# Shaping a nanobody against a YafQ family toxin

The target is a YafQ family toxin from a bacterial type II toxin-antitoxin system.

Target sequence: MLNLNWSSKYKKDFKNCIKRNYDLSLIETVINTLRIPEPLPAKYYNHLLQGDYKGCQECHIAPDWLLIYQVFDNELYLIRTGTHSDLFE

Starting nanobody, numbered sequentially along the chain: QVQLVESGGGVVQPGRSLRLSCAASGFIDSFINMGWYRQAPGKQRELVARISIASGSTNYADSVKGRFTISRDNSKNTMYLQMNSLKPEDTAVYYCAAVRLRRGGRLYRYWGQGTQVTVSS

In silico complex, binder last:
């Protein structure tokens, strides 16, 4: 399994998810799946990002709940999480 | 500008200890992890120890587990590597490294200039 890293922005984003009473088991499941270096199941709609997050991928934890991540030097880096508005507006 | 400056290297006899320091400056709030790598002549650079900035969790190469300890002093923006029970095979140039999240979501690894550690009788 890939070693897990996260940014200080991700840490703040995650605290916001807690404040919003999001079901944290959903993001835990996605993260554990991402730590296996195999293609992500299609239900998570992962894709490469362009522009400001070039080099990162996005996947869908739930409706309007996104995870931005990147595999770098064989480790999983969690960059941001939150609503589309939180991340792109 | 990110700067990483190592110190504490030297020549010691087997079984002795050294402590390496890495003073960090520039964009430290965007660091994700810091670590120590080493490179002996003719060999590839290898990870020795790493510490997560957000969680404080650590990882070690098998060859140094139980002998080396990585730590940070957040008040001084300084990372340390305590090296106990040194062996001749620990002889290498030791590099401080940090992974930073740059604008645009890009990850980048930064390196110090290195400090020589020599373990010989």
């Amino acid at each position: 399994m890939l070693n897990l890293n996260w940014s200080s922005k991700y840490k703040k984003d995650f605290k916001n998810c807690i404040k919003r009473n999001y079901d944290l088991s959903l993001i835990e499941t996605v993260i554990n799946t991402l730590r296996i270096p195999e293609p992500l199941p299609a239900k998570y709609y992962n894709h490469l990002l362009q522009g400001d997050y070039k080099g990162c991928q996005e996947c869908h934890i739930a409706p309007d709940w996104l995870l931005i991540y990147q595999v770098f030097d064989n480790e999983l880096y969690l960059i941001r999480t939150g609503t589309h508005s939180d991340l792109f507006e | 500008q990110v700067q990483l400056v190592e110190s504490g290297g030297g020549v010691v006899q087997p079984g002795r200890s050294l402590r390496l320091s890495c003073a960090a400056s520039g964009f430290i709030d965007s660091f994700i992890n810091m670590g120590w790598y080493r490179q002996a002549p003719g060999k590839q650079r290898e990870l020795v120890a790493r510490i997560s900035i957000a969680s404080g969790s650590t990882n070690y190469a098998d060859s140094v587990k139980g002998r080396f300890t990585i730590s940070r002093d957040n008040s001084k923006n300084t990372m340390y590597l305590q090296m106990n029970s040194l062996k001749p095979e620990d002889t290498a140039v030791y590099y401080c490294a940090a992974v930073r999240l740059r604008r645009g979501g890009r990850l980048y690894r930064y390196w110090g200039q290195g400090t020589q550690v020599t373990v010989s009788s």

All structures and binding effects described here are computed rather than measured.

## CDR2 and CDR3 side chains

The predicted outcome of valine in place of Ser52, in CDR2, is a gain in binding. Serine has no stable partner, whereas valine rests against the target's Asn5 and Trp6, and binder Arg50 gains a hydrogen bond to the backbone of target Leu4. Valine probably fills space that serine leaves empty. This mutant becomes the working design.

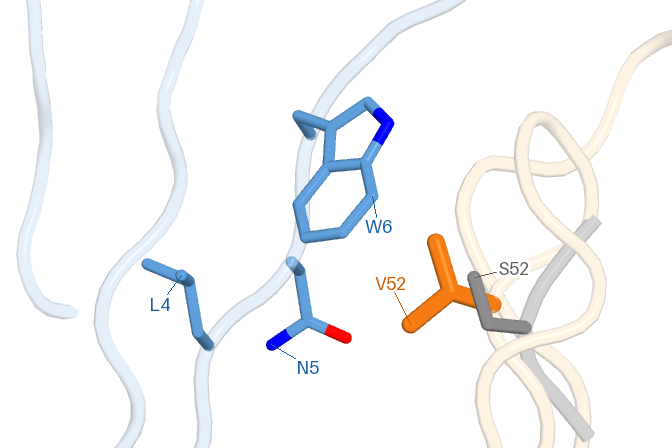
Valine (orange) in place of Ser52 (gray), with target Leu4, Asn5 and Trp6 in blue. Throughout, dashed lines are the polar contacts of just the one model drawn; the text counts only contacts that most of the models share.

Once valine stands in place of Leu107, in CDR3, the nanobody is expected to bind more loosely. Both residues touch target Gln70, Phe72 and Tyr77, and valine adds a backbone hydrogen bond to Gln70, but binder Val99 loses contact with Phe72. The shorter side chain may support this aromatic patch less well, and leucine stays.

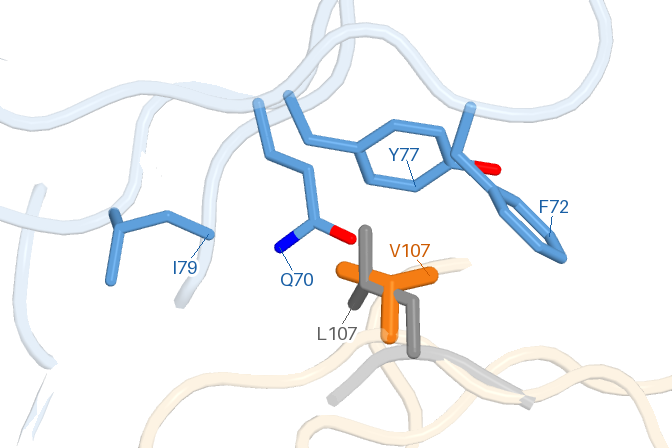
Valine in place of Leu107, with target Gln70, Phe72, Tyr77 and Ile79.

With glutamine in place of Val52, the modelled association seems to hold. Glutamine touches and hydrogen-bonds to target Asn5 but gives up Trp6, while binder Arg50 loses its hydrogen bonds to target Leu4 and Asn5. The changes may roughly cancel, and the working design keeps valine.

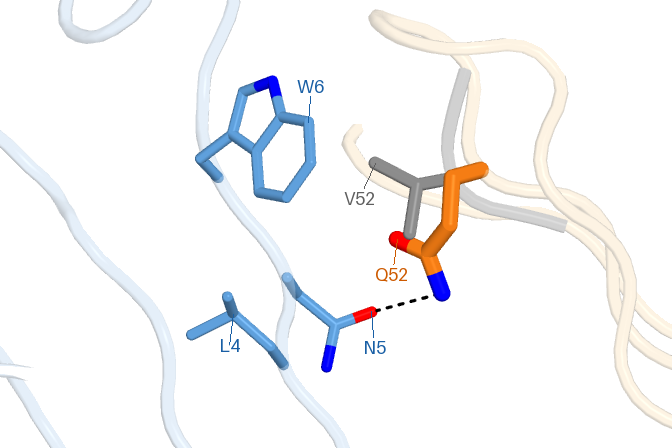
Glutamine in place of Val52, beside target Leu4, Asn5 and Trp6.

## Around the target's Trp6

For threonine in place of Ser55, the prediction is a large gain of affinity. Either residue lies against target Trp6, but packing grows elsewhere: binder Ile32, Arg50 and Ala54 against target Asn5, Glu75 and Trp6, respectively. The added methyl group plausibly settles CDR2 into a better fit. Threonine is carried forward.

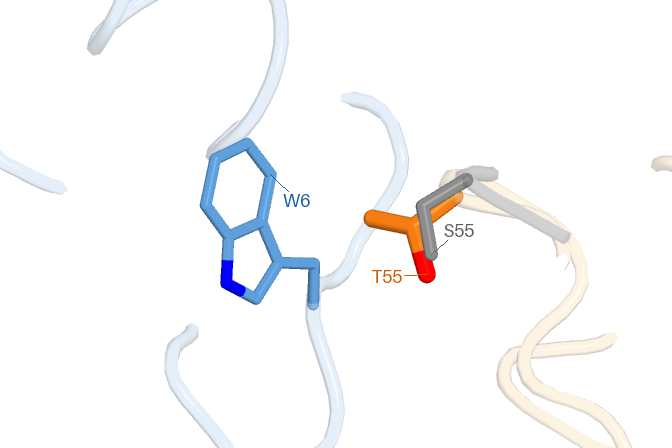
Threonine in place of Ser55, against target Trp6.

The computed outcome of aspartate in place of Ala54 is a large loss of binding. Alanine nestles against target Trp6 and Lys11, and its backbone hydrogen-bonds to that lysine. Aspartate exchanges all this for contact with target Ser8 and a hydrogen bond to its backbone. A carboxylate seems ill suited to this snug spot, even near a lysine, so alanine remains.

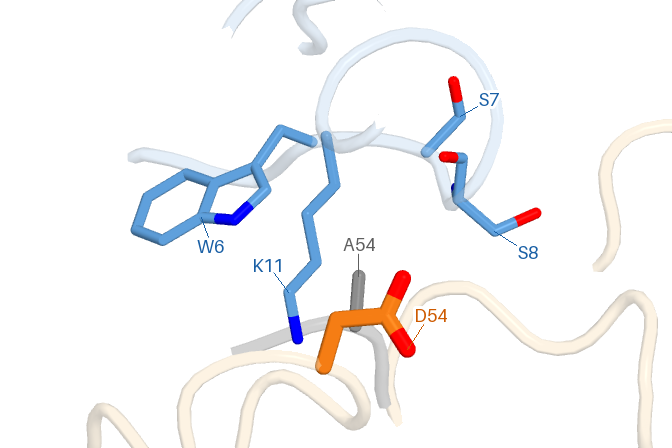
Aspartate in place of Ala54, with target Trp6, Ser7, Ser8 and Lys11.

Once isoleucine is in place of Thr55, the nanobody is predicted to bind about as before. Contact with target Trp6 persists, though binder Arg50 loses its packing against target Glu75. Since isoleucine lacks a hydroxyl, the branched shape it shares with threonine is probably what matters. Threonine stays.

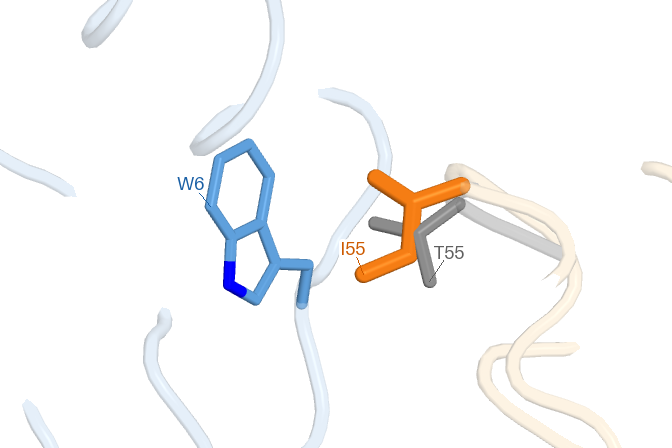
Isoleucine in place of Thr55, against target Trp6.

## Around the target's Asn5 and Glu75

With arginine in place of Asn33, in CDR1, the modelled association deteriorates sharply. Asparagine hydrogen-bonds to both Asn5 and Tyr77 of the target, bridging two strands. The mutant has no reliable placement, so its contacts cannot be read, although a long, charged side chain may simply not fit. Asparagine is retained.

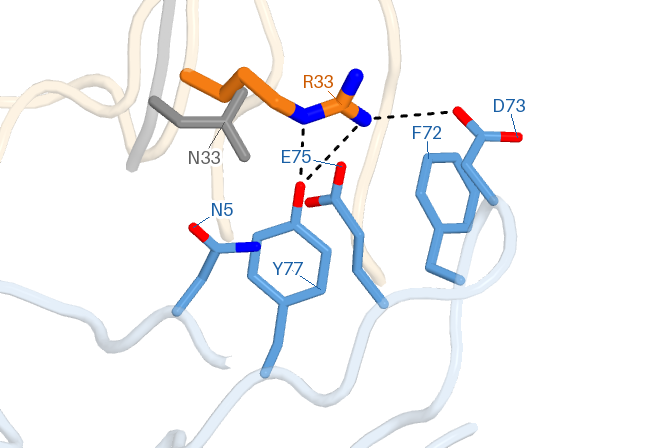
Arginine in place of Asn33, with target Asn5, Phe72, Asp73, Glu75 and Tyr77.

For lysine in place of Arg50 together with threonine in place of Leu107, the prediction is a large loss of affinity. Lysine keeps the salt bridge to target Glu75 and the hydrogen bond to Asn5, but loses the Glu75 packing and the bond to Leu4's backbone. Threonine still meets target Phe72 and Tyr77, while trading packing against Gln70 for hydrogen bonds. Either swap could be responsible, and neither is kept.

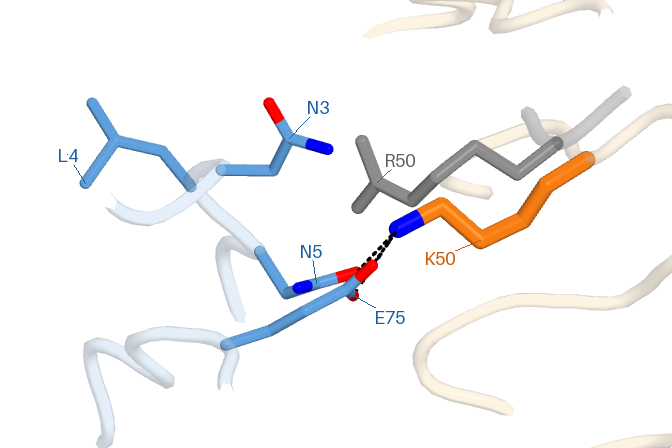
Lysine in place of Arg50, with target Asn3, Leu4, Asn5 and Glu75.

The expected outcome of glutamate in place of Val52 is a large loss of binding. Valine now touches only target Asn5; glutamate also reaches Trp6 and hydrogen-bonds to its backbone, while binder Arg50 loses packing against target Glu75. Glutamine was tolerated earlier, which suggests that the cost lies in partly burying a negative charge. Valine stays.

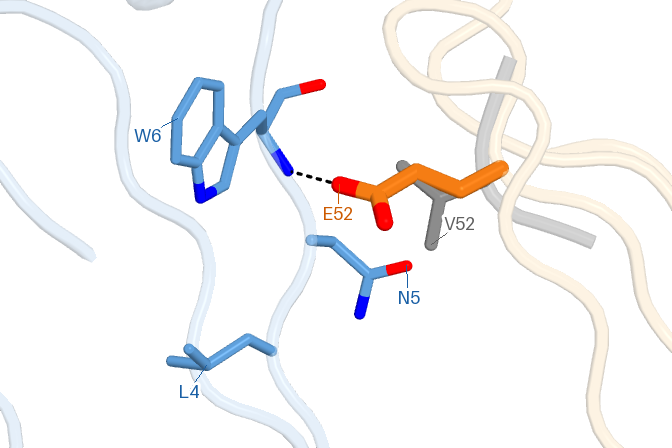
Glutamate in place of Val52, beside target Leu4, Asn5 and Trp6.

Once serine is back in place of Val52, the nanobody is predicted to bind far more loosely. Serine again finds no lasting contact. Target Asn5 also loses its contact with binder Ile32, and binder Arg50 loses its hydrogen bonds to target Leu4 and Asn5. Valine apparently steadies its neighbours, and it remains in the working design.

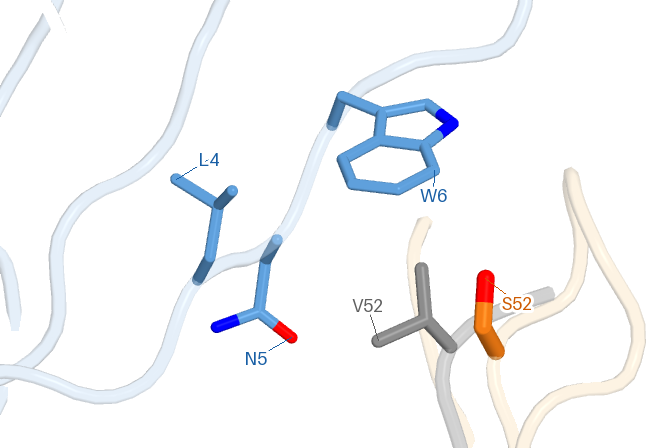
Serine in place of Val52, beside target Leu4, Asn5 and Trp6.

## CDR3 and the target's Tyr53 loop

With alanine in place of Gly105 and arginine in place of Tyr108, the computed association improves. Alanine loses glycine's backbone hydrogen bond to target Asp52, keeps the one to Gln70, and gains contact with Tyr53. Binder position 108 only grazes target Phe72 either way. Elsewhere, binder Arg50 picks up target Asn3 and releases Leu4's backbone. A methyl group against Tyr53 is an appealing explanation, but neither swap is tested alone. Both join the working design.

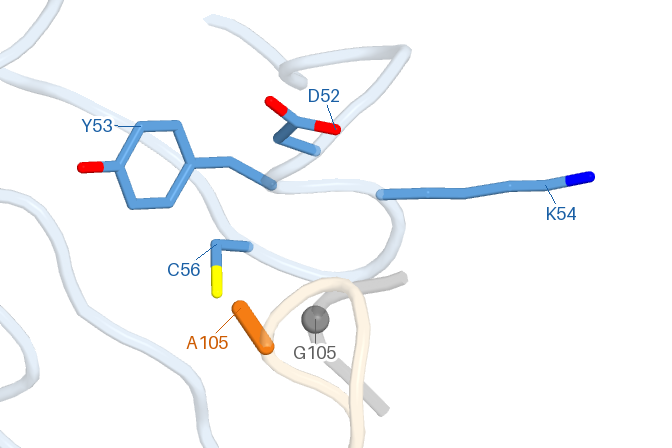
Alanine in place of Gly105, with target Asp52, Tyr53, Lys54 and Cys56.

## CDR1 across the target's strands

For phenylalanine in place of Ile32, the prediction is a large drop in affinity. Isoleucine sits against target Asn5, Ser7 and Tyr77. The ring reaches Trp6 and Ile79 as well, but binder Ala54 loses its packing against target Lys11. The extra bulk may disturb the neighbouring loop, though the contacts do not clearly explain so large a loss. Isoleucine stays.

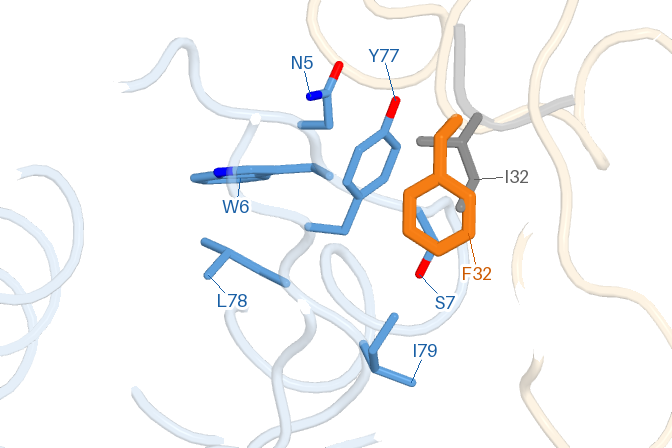
Phenylalanine in place of Ile32, with target Asn5, Trp6, Ser7, Tyr77 and Ile79.

The modelled outcome of isoleucine in place of Asn33 is a large loss of binding. Isoleucine touches target Asn5, but its side chain cannot replace the hydrogen bonds to Asn5 and Tyr77. Binder Ile32 and Val52 also come away from Asn5. This position seems to need a compact polar group, and asparagine is kept.

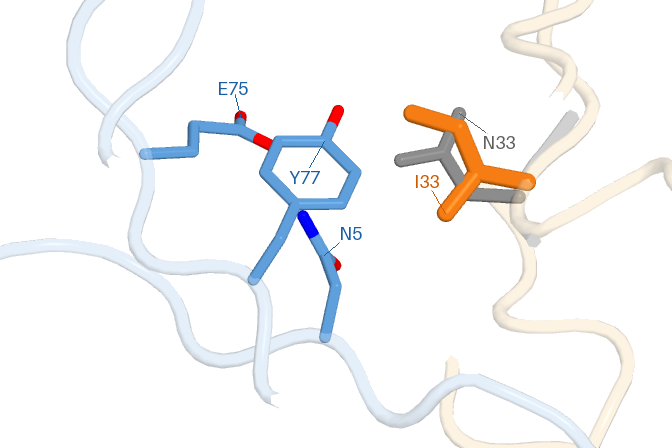
Isoleucine in place of Asn33, with target Asn5, Glu75 and Tyr77.

## Around the target's Phe72 and Asp73

Once lysine is in place of Arg109, the nanobody is expected to bind much as before. Lysine reproduces both the packing against target Phe72 and the salt bridge to Asp73, so either long, positive side chain appears to serve. The working design keeps arginine.

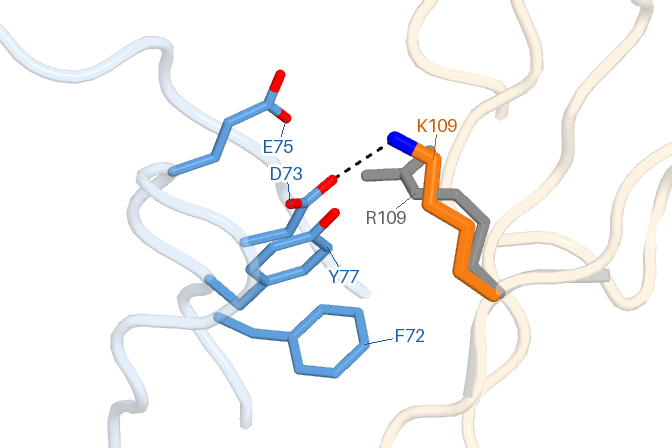
Lysine in place of Arg109, with target Phe72, Asp73, Glu75 and Tyr77.

With tyrosine in place of Arg109, the predicted association deteriorates badly. The mutant's position on the target is too uncertain to assign contacts. Tyrosine cannot form the salt bridge to target Asp73, however, and alongside the lysine result this points to a need for positive charge. The swap is dropped.

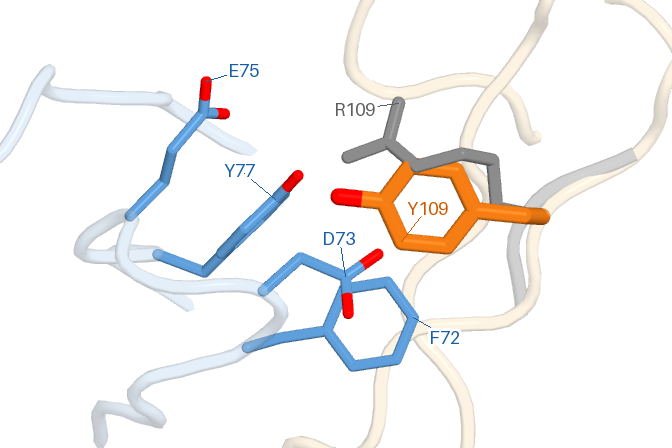
Tyrosine in place of Arg109, laid onto the working design's pose, with target Phe72, Asp73, Glu75 and Tyr77.

For glycine in place of Leu107, the computed outcome is a large loss of affinity. Leucine's packing against target Gln70, Phe72 and Tyr77 gives way to just a backbone hydrogen bond to Gln70. The nanobody shifts, and its Val52 and Ala54 lose packing against target Asn5 and Lys11, although its Arg109 gains a salt bridge to target Glu75. Leucine looks like an anchor for the whole pose, and it stays.

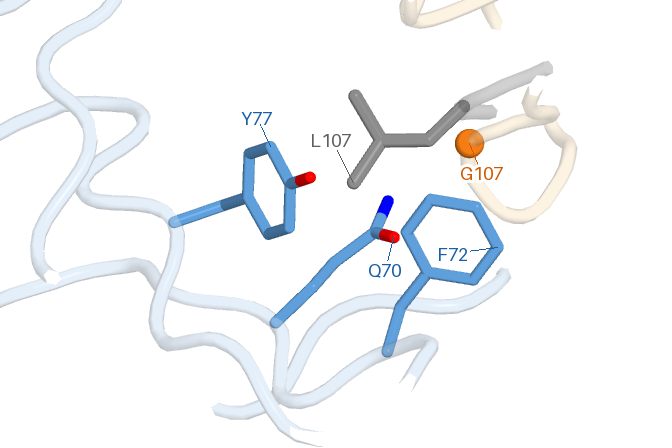
Glycine in place of Leu107, with target Gln70, Phe72 and Tyr77.

## CDR2 and the tip of CDR3

The predicted outcome of isoleucine in place of Val52 together with asparagine in place of Gly104 is a loss of binding. Isoleucine meets target Asn5 as valine does. Asparagine, like glycine, only brushes target Asp52, Tyr53 and Lys54, adding a faint touch on Gly51. These contacts do not explain the loss or show which swap causes it, and neither is kept.

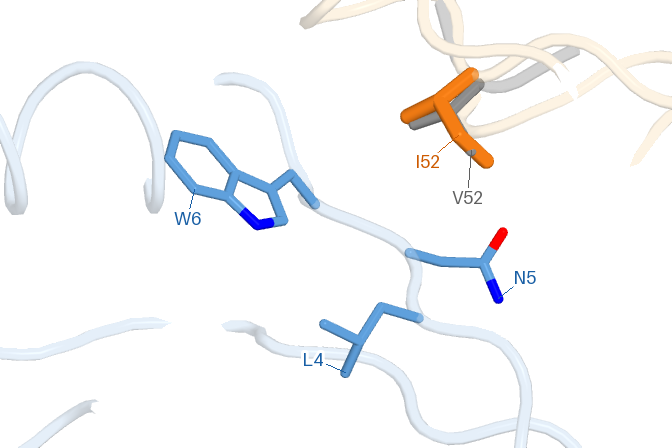
Isoleucine in place of Val52, beside target Leu4, Asn5 and Trp6.

## The interface as a whole

The best design carries Val52, Thr55, Ala105 and Arg108. It is predicted to bind far better than the starting nanobody, with a confidently modelled interface.

Final sequence: QVQLVESGGGVVQPGRSLRLSCAASGFIDSFINMGWYRQAPGKQRELVARIVIATGSTNYADSVKGRFTISRDNSKNTMYLQMNSLKPEDTAVYYCAAVRLRRGARLRRYWGQGTQVTVSS

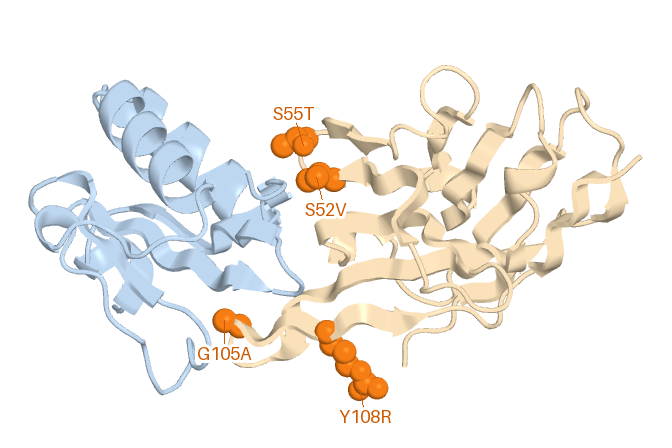
The final complex, with the target pale blue, the binder pale orange and the side chains that differ from the start as orange spheres.

Along the target's Asn5 and Trp6, the predictions favor compact, uncharged binder side chains: isoleucine at 32, valine at 52 (glutamine is tolerated), alanine at 54, and threonine or isoleucine at 55. They favor asparagine at 33 to bridge target Asn5 and Tyr77, while binder Arg50 pairs with target Glu75.

In CDR3, they favor leucine at 107 to cover target Gln70, Phe72 and Tyr77, and arginine or lysine at 109 to meet target Asp73. Binder Ala105 and Arg108 are favored as a pair, and Val99 and Leu101 supply hydrophobic contacts that no swap tests.

The predictions argue against acidic residues at binder positions 52 and 54, serine at 52 or 55, a bulky ring at 32, arginine or isoleucine at 33, shortening Leu107, and losing the positive charge at 109.